# Substitutions in a minibinder against a Pseudomonas putative addiction module antidote protein

Target, the putative addiction module antidote protein: MHYPRLVESDSRISDKDFAALLESGLIANDPSVLVAALGTIARDRGMSRLARETGISRATLYRAFSKDGDPNLSIVLKVATALGIKVKITVATIPRNGHGSGM

Starting binder: SEEAEELLALPGPPGLLRLLAPIAAAPSLDRELRRAMAVIRASPGPTLVTVTRTIEIAGGATATSTTTAEVSPDELRRRLRRRRRRRR

The two are predicted to dock like this:
Amino acid sequence: MHYPRLVESDSRISDKDFAALLESGLIANDPSVLVAALGTIARDRGMSRLARETGISRATLYRAFSKDGDPNLSIVLKVATALGIKVKITVATIPRNGHGSGM
Amino acid sequence: SEEAEELLALPGPPGLLRLLAPIAAAPSLDRELRRAMAVIRASPGPTLVTVTRTIEIAGGATATSTTTAEVSPDELRRRLRRRRRRRR
Repeated sequence: MHYPRLVESDSRISDKDFAALLESGLIANDPSVLVAALGTIARDRGMSRLARETGISRATLYRAFSKDGDPNLSIVLKVATALGIKVKITVATIPRNGHGSGM
Repeated sequence: SEEAEELLALPGPPGLLRLLAPIAAAPSLDRELRRAMAVIRASPGPTLVTVTRTIEIAGGATATSTTTAEVSPDELRRRLRRRRRRRR
């Protein structure tokens, strides 16, 4: 059974659930889903603490990650870093289909 | 470079690159992009280019997306012209 006190003090989005939200945005290739996911975890972890760590005011963080917010790259980078998010991008190539048969 | 950024956006819109590239910018990615560009330019036909994007969260959970597109020098030039028209 769900209690209000548990929601207020102990509710946390699991890292697995947060990763699932991010994965949806990556698959859709949609930056708004990624921004929404960042905002969701930022609110869950505490906007006051995030403001102290990033140097960005609470008011700015709430506005940037609101439904219609469009945070600039500086805000996104600082917030992602403070949340411990790491991004890796790799690129692989397979050259021309006329692969050298004249070998 | 603008060519490298276009590869990172394949096949999607450039908006995702706006968020991911500054976070992921590392010397190893720059080397991978330069190598990929060299292969594309040297190939007589299209090259299959696969871009894998991985986000790791504190605690080890990950989110991954992989996209693949055929890229030729002509296709890359066309994409850059469209991108430049939309930069405003």

Every structure and outcome here was computed, and none was confirmed by experiment.

Round 1. Ile23Tyr + Glu56Arg seemed to hurt predicted binding. In the binder's second helix, Ile23 had touched target Leu77 and Val87, whereas tyrosine kept only Leu77, and neighbouring binder Pro22 lost target Leu73. Arg56, on the binder's first strand, preserved the backbone hydrogen bond to target Lys86. The ring may have unsettled the helix, though neither substitution was tested alone. The starting design remained the incumbent.

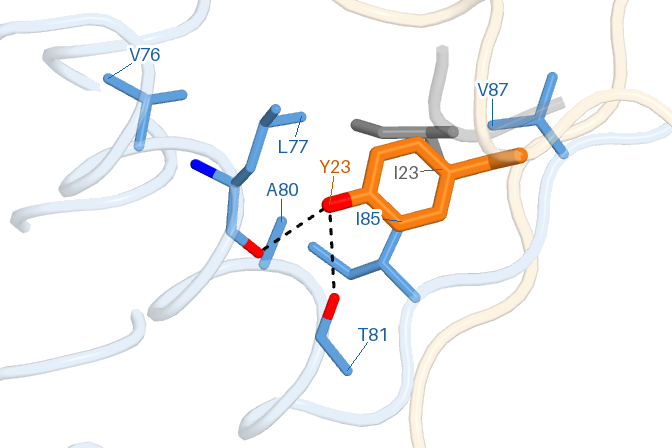
Ile23Tyr near target Leu77 and Val87, with the old side chain gray, the new one orange and target residues blue. Here and below, any dashes link polar atoms that lie close in one sampled model; the discussion ignores those that don't recur across predictions.

Round 2. With Ala24Tyr + Ala61His, predicted affinity fell. Binder loop residue Ala24 had reached target Val87 and Ile89, but the larger tyrosine touched only Val87. On the binder's second strand, His61 kept target Asp15 and added Lys16. Contacts also slipped elsewhere, including binder Leu19 with target Pro31, and the pair was dropped.

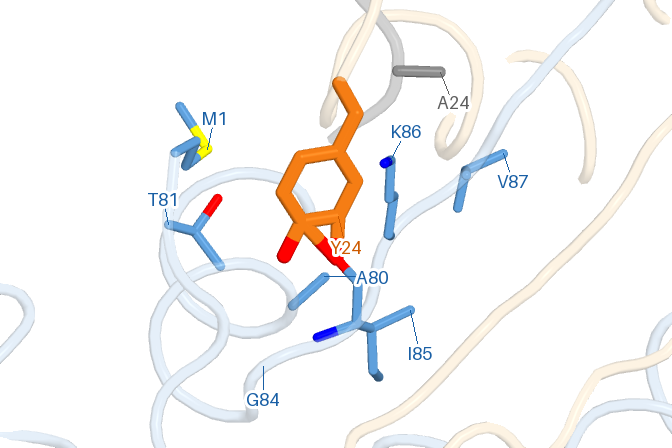
Ala24Tyr near target Lys86 and Val87, with the old binder laid onto the new pose.

Round 3. Leu48Phe + Ile57Trp was expected to weaken the complex. At one end of the binder's first strand, Phe48 kept its backbone hydrogen bond to target Ile94, but its side chain left that residue for Arg96. At the other, Trp57 traded target Ala19 and Leu22 for Ile41 and Leu83. The rings apparently relocated packing without improving it, and neither was kept.

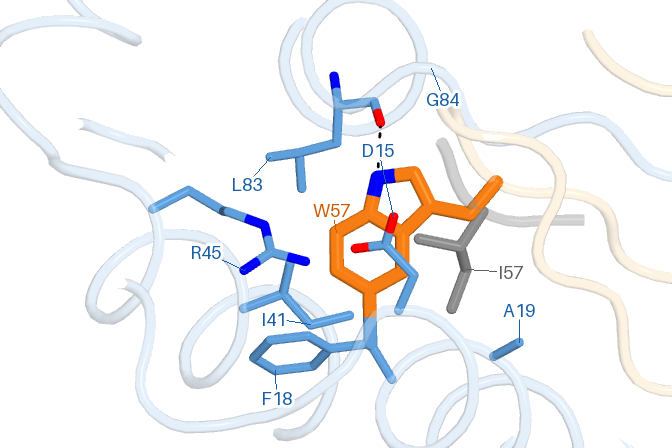
Ile57Trp among target Asp15, Phe18, Ile41 and Leu83.

Round 4. As for Leu16Trp + Ala24Phe, the binder ended up binding worse in the prediction. Leu16, in its second helix, had rested against target Asn29 and Leu34, and Ala24 against target Val87 and Ile89. The variant could not be placed reliably, so crowding by the rings is only a guess. The incumbent stood.

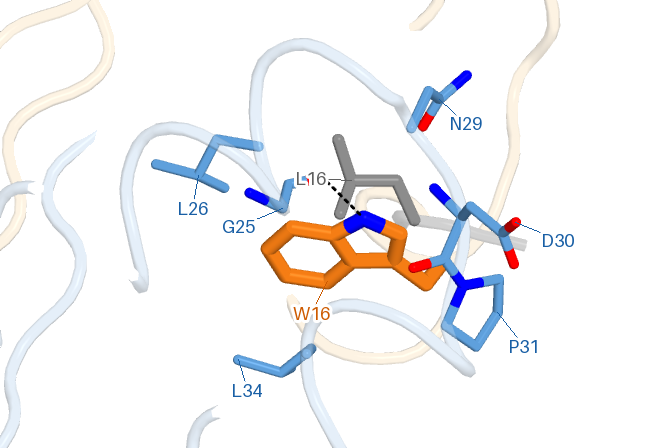
Leu16Trp near target Leu26, Asn29 and Leu34.

Round 5. Leu19Phe + Leu20Phe + Ile55Trp + Thr64Gly appeared to harm modelled binding. In the binder's second helix, Phe19 lost target Pro31 and Val35, while Phe20 gained target Ile89. On the strands, Trp55 added target Leu34, Ile85 and Val87, and position 64 stayed marginal. However, binder Ile23 lost target Leu77 and binder Ala24 lost its packing, suggesting that the added bulk displaced existing contacts. The set was discarded.

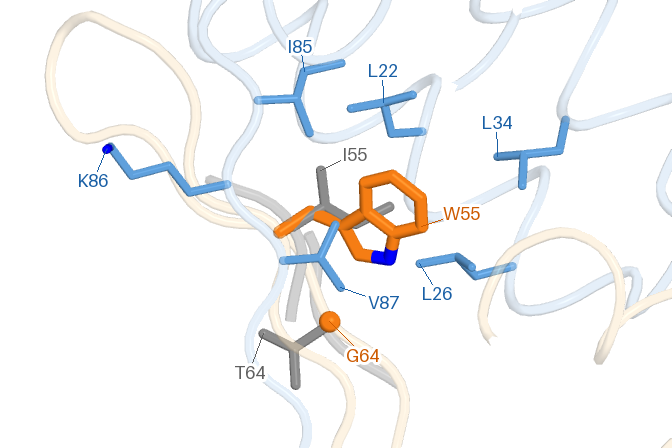
Ile55Trp + Thr64Gly with target Leu22, Leu26, Leu34 and Val87.

Round 6. With Ile23Ala + Glu32Ala + Val39Ala + Thr47Val, computed affinity dropped. The alanines shortened binder side chains that had covered target Leu77 and Val87 (Ile23), Thr90 (Glu32), and Thr93 and Pro95 (Val39). Val47 removed a hydroxyl beside that last patch. Lost packing is a plausible cause, but the new arrangement was too uncertain to show it. Nothing was carried forward.

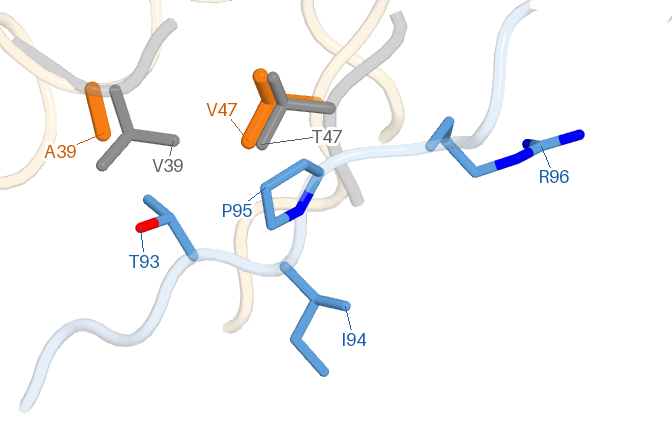
Thr47Val + Val39Ala beside target Thr93, Ile94 and Pro95.

Round 7. Leu16Arg + Glu32Leu + Val49Ile + Thr64His was expected to weaken the complex greatly. Arginine put a charge where the binder had met target Leu34, and leucine replaced a glutamate that had hydrogen-bonded to the backbone of target Val91. Binder positions 49 and 64 had only grazed the target. No dependable structure emerged to separate these effects, and the incumbent held.

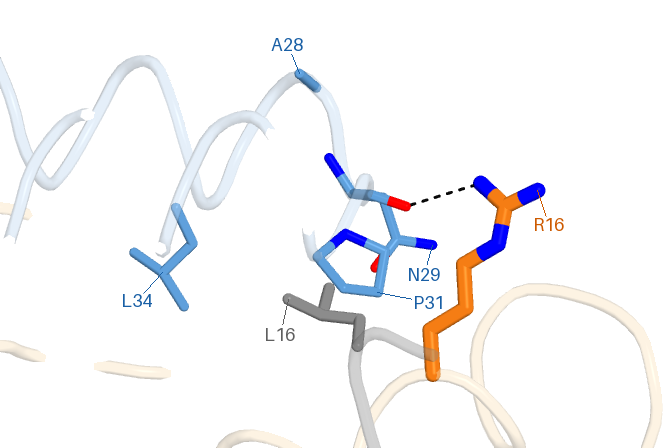
Leu16Arg near target Asn29, Pro31 and Leu34.

Round 8. As for Leu16Phe + Leu48Arg + Glu56Ala + Ile57Arg, predicted binding came out worse. The arginines replaced hydrophobic binder residues that had lain against target Ile94 (Leu48) and the patch around target Phe18 and Leu22 (Ile57). A long, charged side chain may have suited that patch poorly, but the binder's placement was unresolved. The set was rejected.

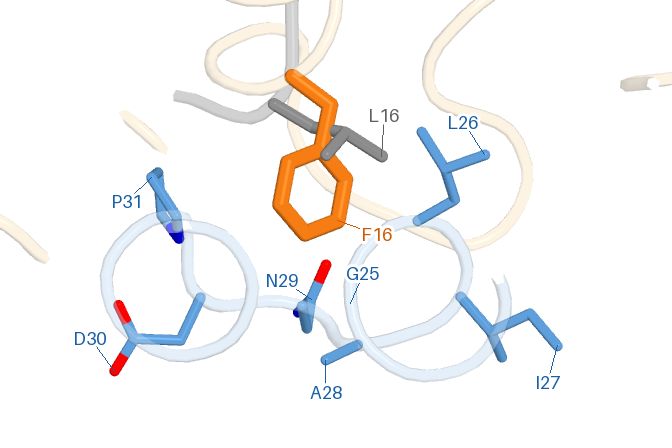
Leu16Phe beside target Leu26, Asn29 and Pro31.

Round 9. Leu8Gly + Leu19Lys + Ile23Val + Leu29Trp seemed to impair predicted binding. Gly8, in the binder's first helix, gave up target Ile89, and Val23 lost target Val87. Lys19 exchanged hydrophobic packing on target Pro31, Leu34, Val35 and Val76 for a salt bridge to Asp70. In the third helix, binder Trp29 added target Val91. The gains apparently did not repay the lost packing, so the incumbent stayed.

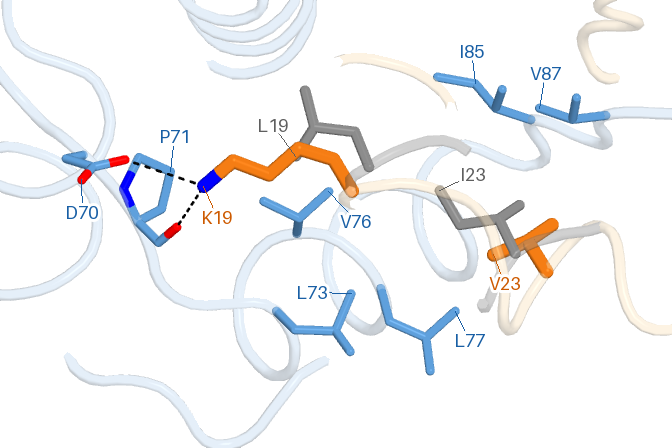
Leu19Lys + Ile23Val with target Asp70, Val76, Leu77 and Val87.

Round 10. With Ile23Arg + Thr47Ile, modelled affinity declined. Binder Ile23 had faced the hydrophobic target residues Leu77 and Val87, probably poor company for arginine, while Thr47 had sat against target Thr93 and Pro95. The new complex was too uncertain to read contacts from, and both substitutions were dropped.

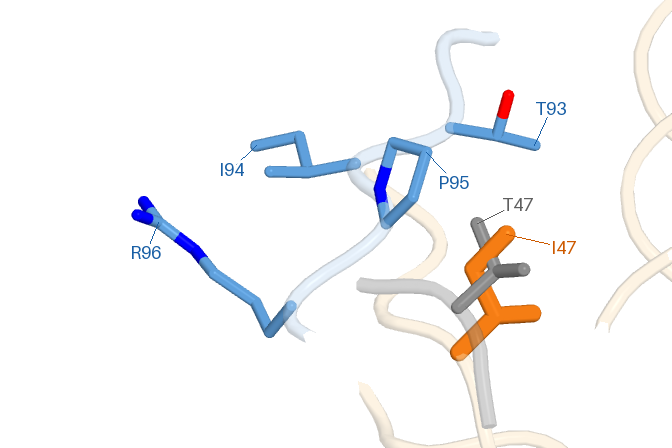
Thr47Ile beside target Thr93, Ile94 and Pro95.

Round 11. Leu16Phe + Pro44Leu + Ala58Leu + Ala63Lys was expected to leave the complex much weaker. Binder Ala58 had made a backbone hydrogen bond to target Gly84, Ala63 had fitted against target Leu22 and Glu23, and Pro44 had occupied a loop without lasting contact. Crowding or altered loop shape could have been responsible, but there was no trustworthy geometry to check. The starting design remained the incumbent.

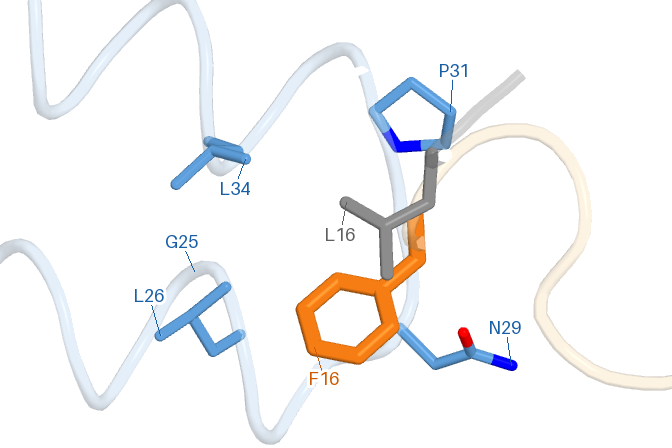
Leu16Phe near target Asn29, Pro31 and Leu34.

Round 12. As for Gly15Lys + Pro22Glu, the binder ended up with far better predicted binding. Both lay in its second helix. Lys15 settled against target Pro31, which glycine had hardly reached, and Glu22 kept proline's contact with target Leu73. Binder Leu10, Pro13 and Leu20 gained target Val91, Asn29 and Ile89, respectively, while binder Leu16 and Leu19 lost some packing. Neither new charge formed a salt bridge to the target. Glycine and proline both tend to destabilize helices, so a better-formed helix is a reasonable inference. The pair went forward together in the new incumbent.

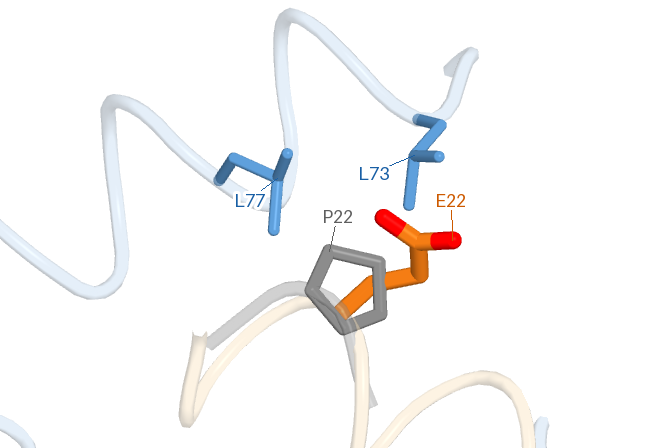
Pro22Glu beside target Leu73 and Leu77.

Round 13. Leu17Met + Pro27Ala + Leu48Glu + Ala61Glu seemed to help predicted binding. In the binder's second helix, flexible Met17 packed against target Ile89, which leucine had only brushed. Glu48 preserved both the backbone hydrogen bond and the packing with target Ile94. Glu61 kept target Asp15 and added Lys16, a potentially favorable charge pairing, though no salt bridge appeared. Ala27 had no lasting contact but removed a proline from the third helix. No single substitution could be credited, and all four joined the incumbent.

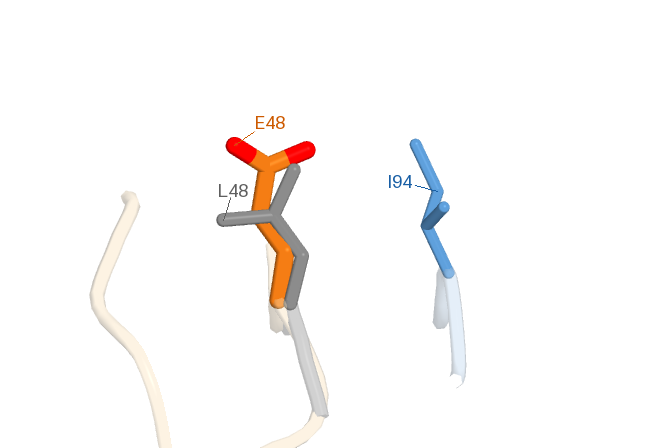
Leu48Glu beside target Ile94.

Round 14. With Ile23Arg + Ala25Gln + Leu29Val + Ile57Leu, predicted affinity fell sharply. Binder Arg23 lost target Val87, as tyrosine and valine had. Gln25 stayed peripheral, Val29 retained target Ile89, and Leu57 spread onto target Phe18, Ala19, Leu22 and Ile85. Meanwhile, binder Leu7, Leu10 and Pro13 lost their packing. Those losses and a charge beside target Leu77 may have outweighed the gains. The set was discarded.

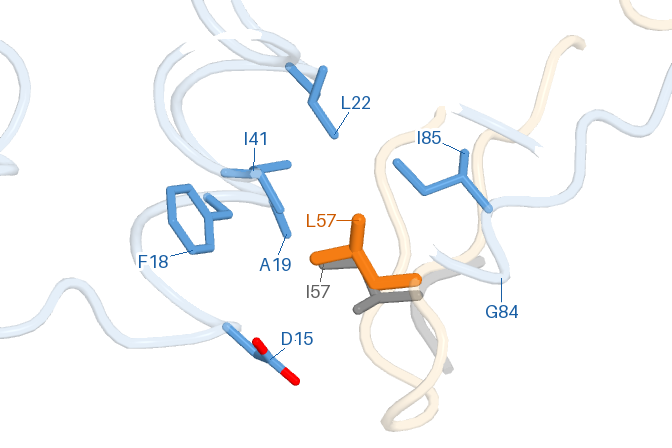
Ile57Leu among target Asp15, Phe18, Ala19, Leu22 and Ile85.

Round 15. Leu29Phe + Ile57Thr was expected to loosen the complex. Binder Phe29 still met target Ile89, while Thr57 hydrogen-bonded to target Asp15 and touched Phe18 and Ala19. Binder Glu48 even gained a salt bridge to target Arg96, although nearby binder Val39 and Thr47 lost target Pro95 and Ile94, respectively. These contacts did not clearly explain the result, and the incumbent stood.

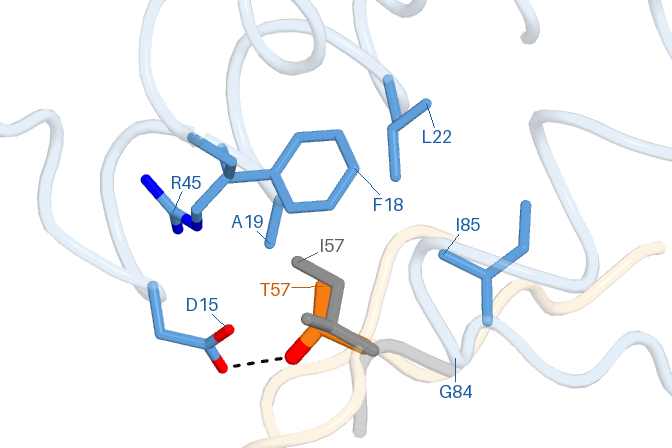
Ile57Thr near target Asp15, Phe18 and Ala19.

Round 16. As for Pro13Asn + Pro14Asp + Glu48Leu + Glu61Ala, modelled binding ended up worse. Binder Asn13 swapped packing on target Asn29 for a hydrogen bond to its backbone, and Asp14 found no stable partner. Leu48 held target Ile94 as before, whereas Ala61 lost target Lys16. Binder Leu7 and Leu10 came away from target Ile89 and Val91, perhaps because the prolines had braced the entry to the second helix. None was kept.

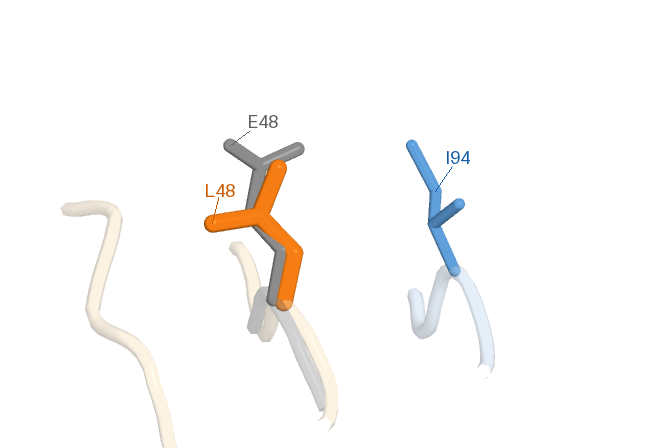
Glu48Leu beside target Ile94.

Round 17. Lys15Gly + Met17Leu + Glu22Pro + Glu61Ala seemed to hurt predicted binding badly. Each restored a starting residue. Binder Gly15 lost the backbone hydrogen bond to target Asn29 and most contact with Pro31, Leu17 released target Ile89, and Ala61 lost target Lys16. Pro22 actually added target Leu77. The result supported the earlier substitutions as a group without singling one out, and the incumbent kept them.

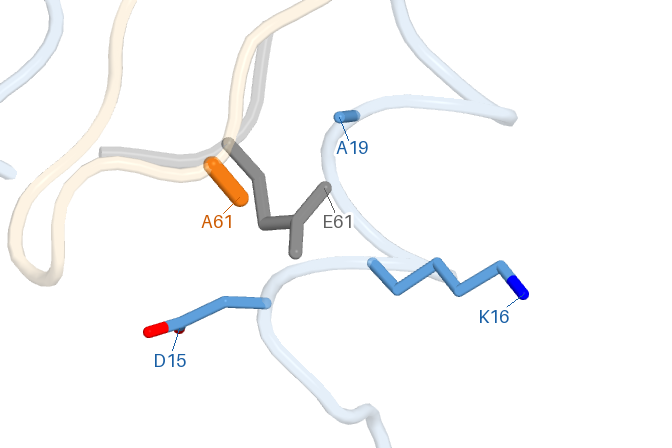
Glu61Ala near target Asp15, Lys16 and Ala19.

Round 18. With Met17Gln + Thr47Ile + Glu48Lys + Thr54Tyr, computed affinity dropped steeply. The binder's polar Gln17 lost target Ile89, and Ile47 kept target Thr93 but lost Ile94 and Pro95. Lys48 retained target Ile94, and Tyr54 added packing on target Lys88. In the third helix, binder Glu32 lost target Thr90 and Val91, and Val39 lost target Pro95, suggesting a poorer fit along the target's strand. The set was rejected.

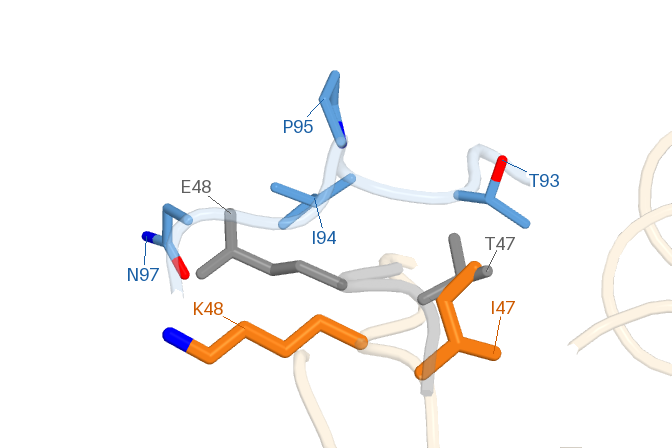
Thr47Ile + Glu48Lys with target Thr93, Ile94 and Pro95.

The best design was the incumbent from round 13, carrying Gly15Lys + Leu17Met + Pro22Glu + Pro27Ala + Leu48Glu + Ala61Glu. Its interface was modelled confidently, and its predicted binding was far better than that of the starting design.

Final binder: SEEAEELLALPGPPKLMRLLAEIAAAASLDRELRRAMAVIRASPGPTEVTVTRTIEIAGGETATSTTTAEVSPDELRRRLRRRRRRRR

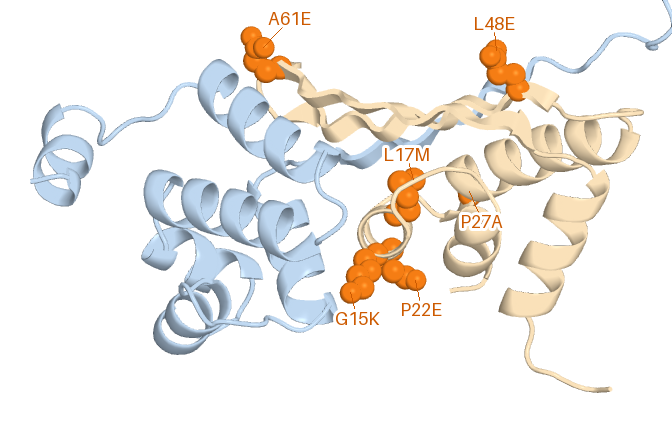
The final complex, with the target pale blue, the binder pale orange and side chains that differ from the start as orange spheres.

The predictions favored a binder that pairs a strand with the target's strand and covers the adjoining hydrophobic surface. Binder positions 48, 50, 52, 54, 56 and 58 made backbone hydrogen bonds along the target from Ile94 to Gly84. Because these use the main chain, they survived several side-chain changes at 48, 54 and 56.

For packing, the predictions favored mostly aliphatic side chains: binder Leu7, Met17 and Leu29 on target Ile89, binder Ile23 across target Leu77 and Val87, and binder Leu16 and Ile55 on target Leu26 and Leu34. Binder Val39 and Thr47 covered target Thr93 and Pro95, while binder Glu32 hydrogen-bonded to target Val91. Also favored, though only in combination, were helix-friendly residues at binder positions 15, 22 and 27 and a glutamate at 61 near target Lys16.

The changes to avoid, again judged only from combinations, were aromatic or charged residues at binder positions 16, 19, 23 and 57, rings at 24, a smaller residue at 23, a polar one at 17, and loss of the prolines at 13 and 14. New contacts alone were a poor guide, since rings and salt bridges repeatedly found partners in designs whose predicted binding fell.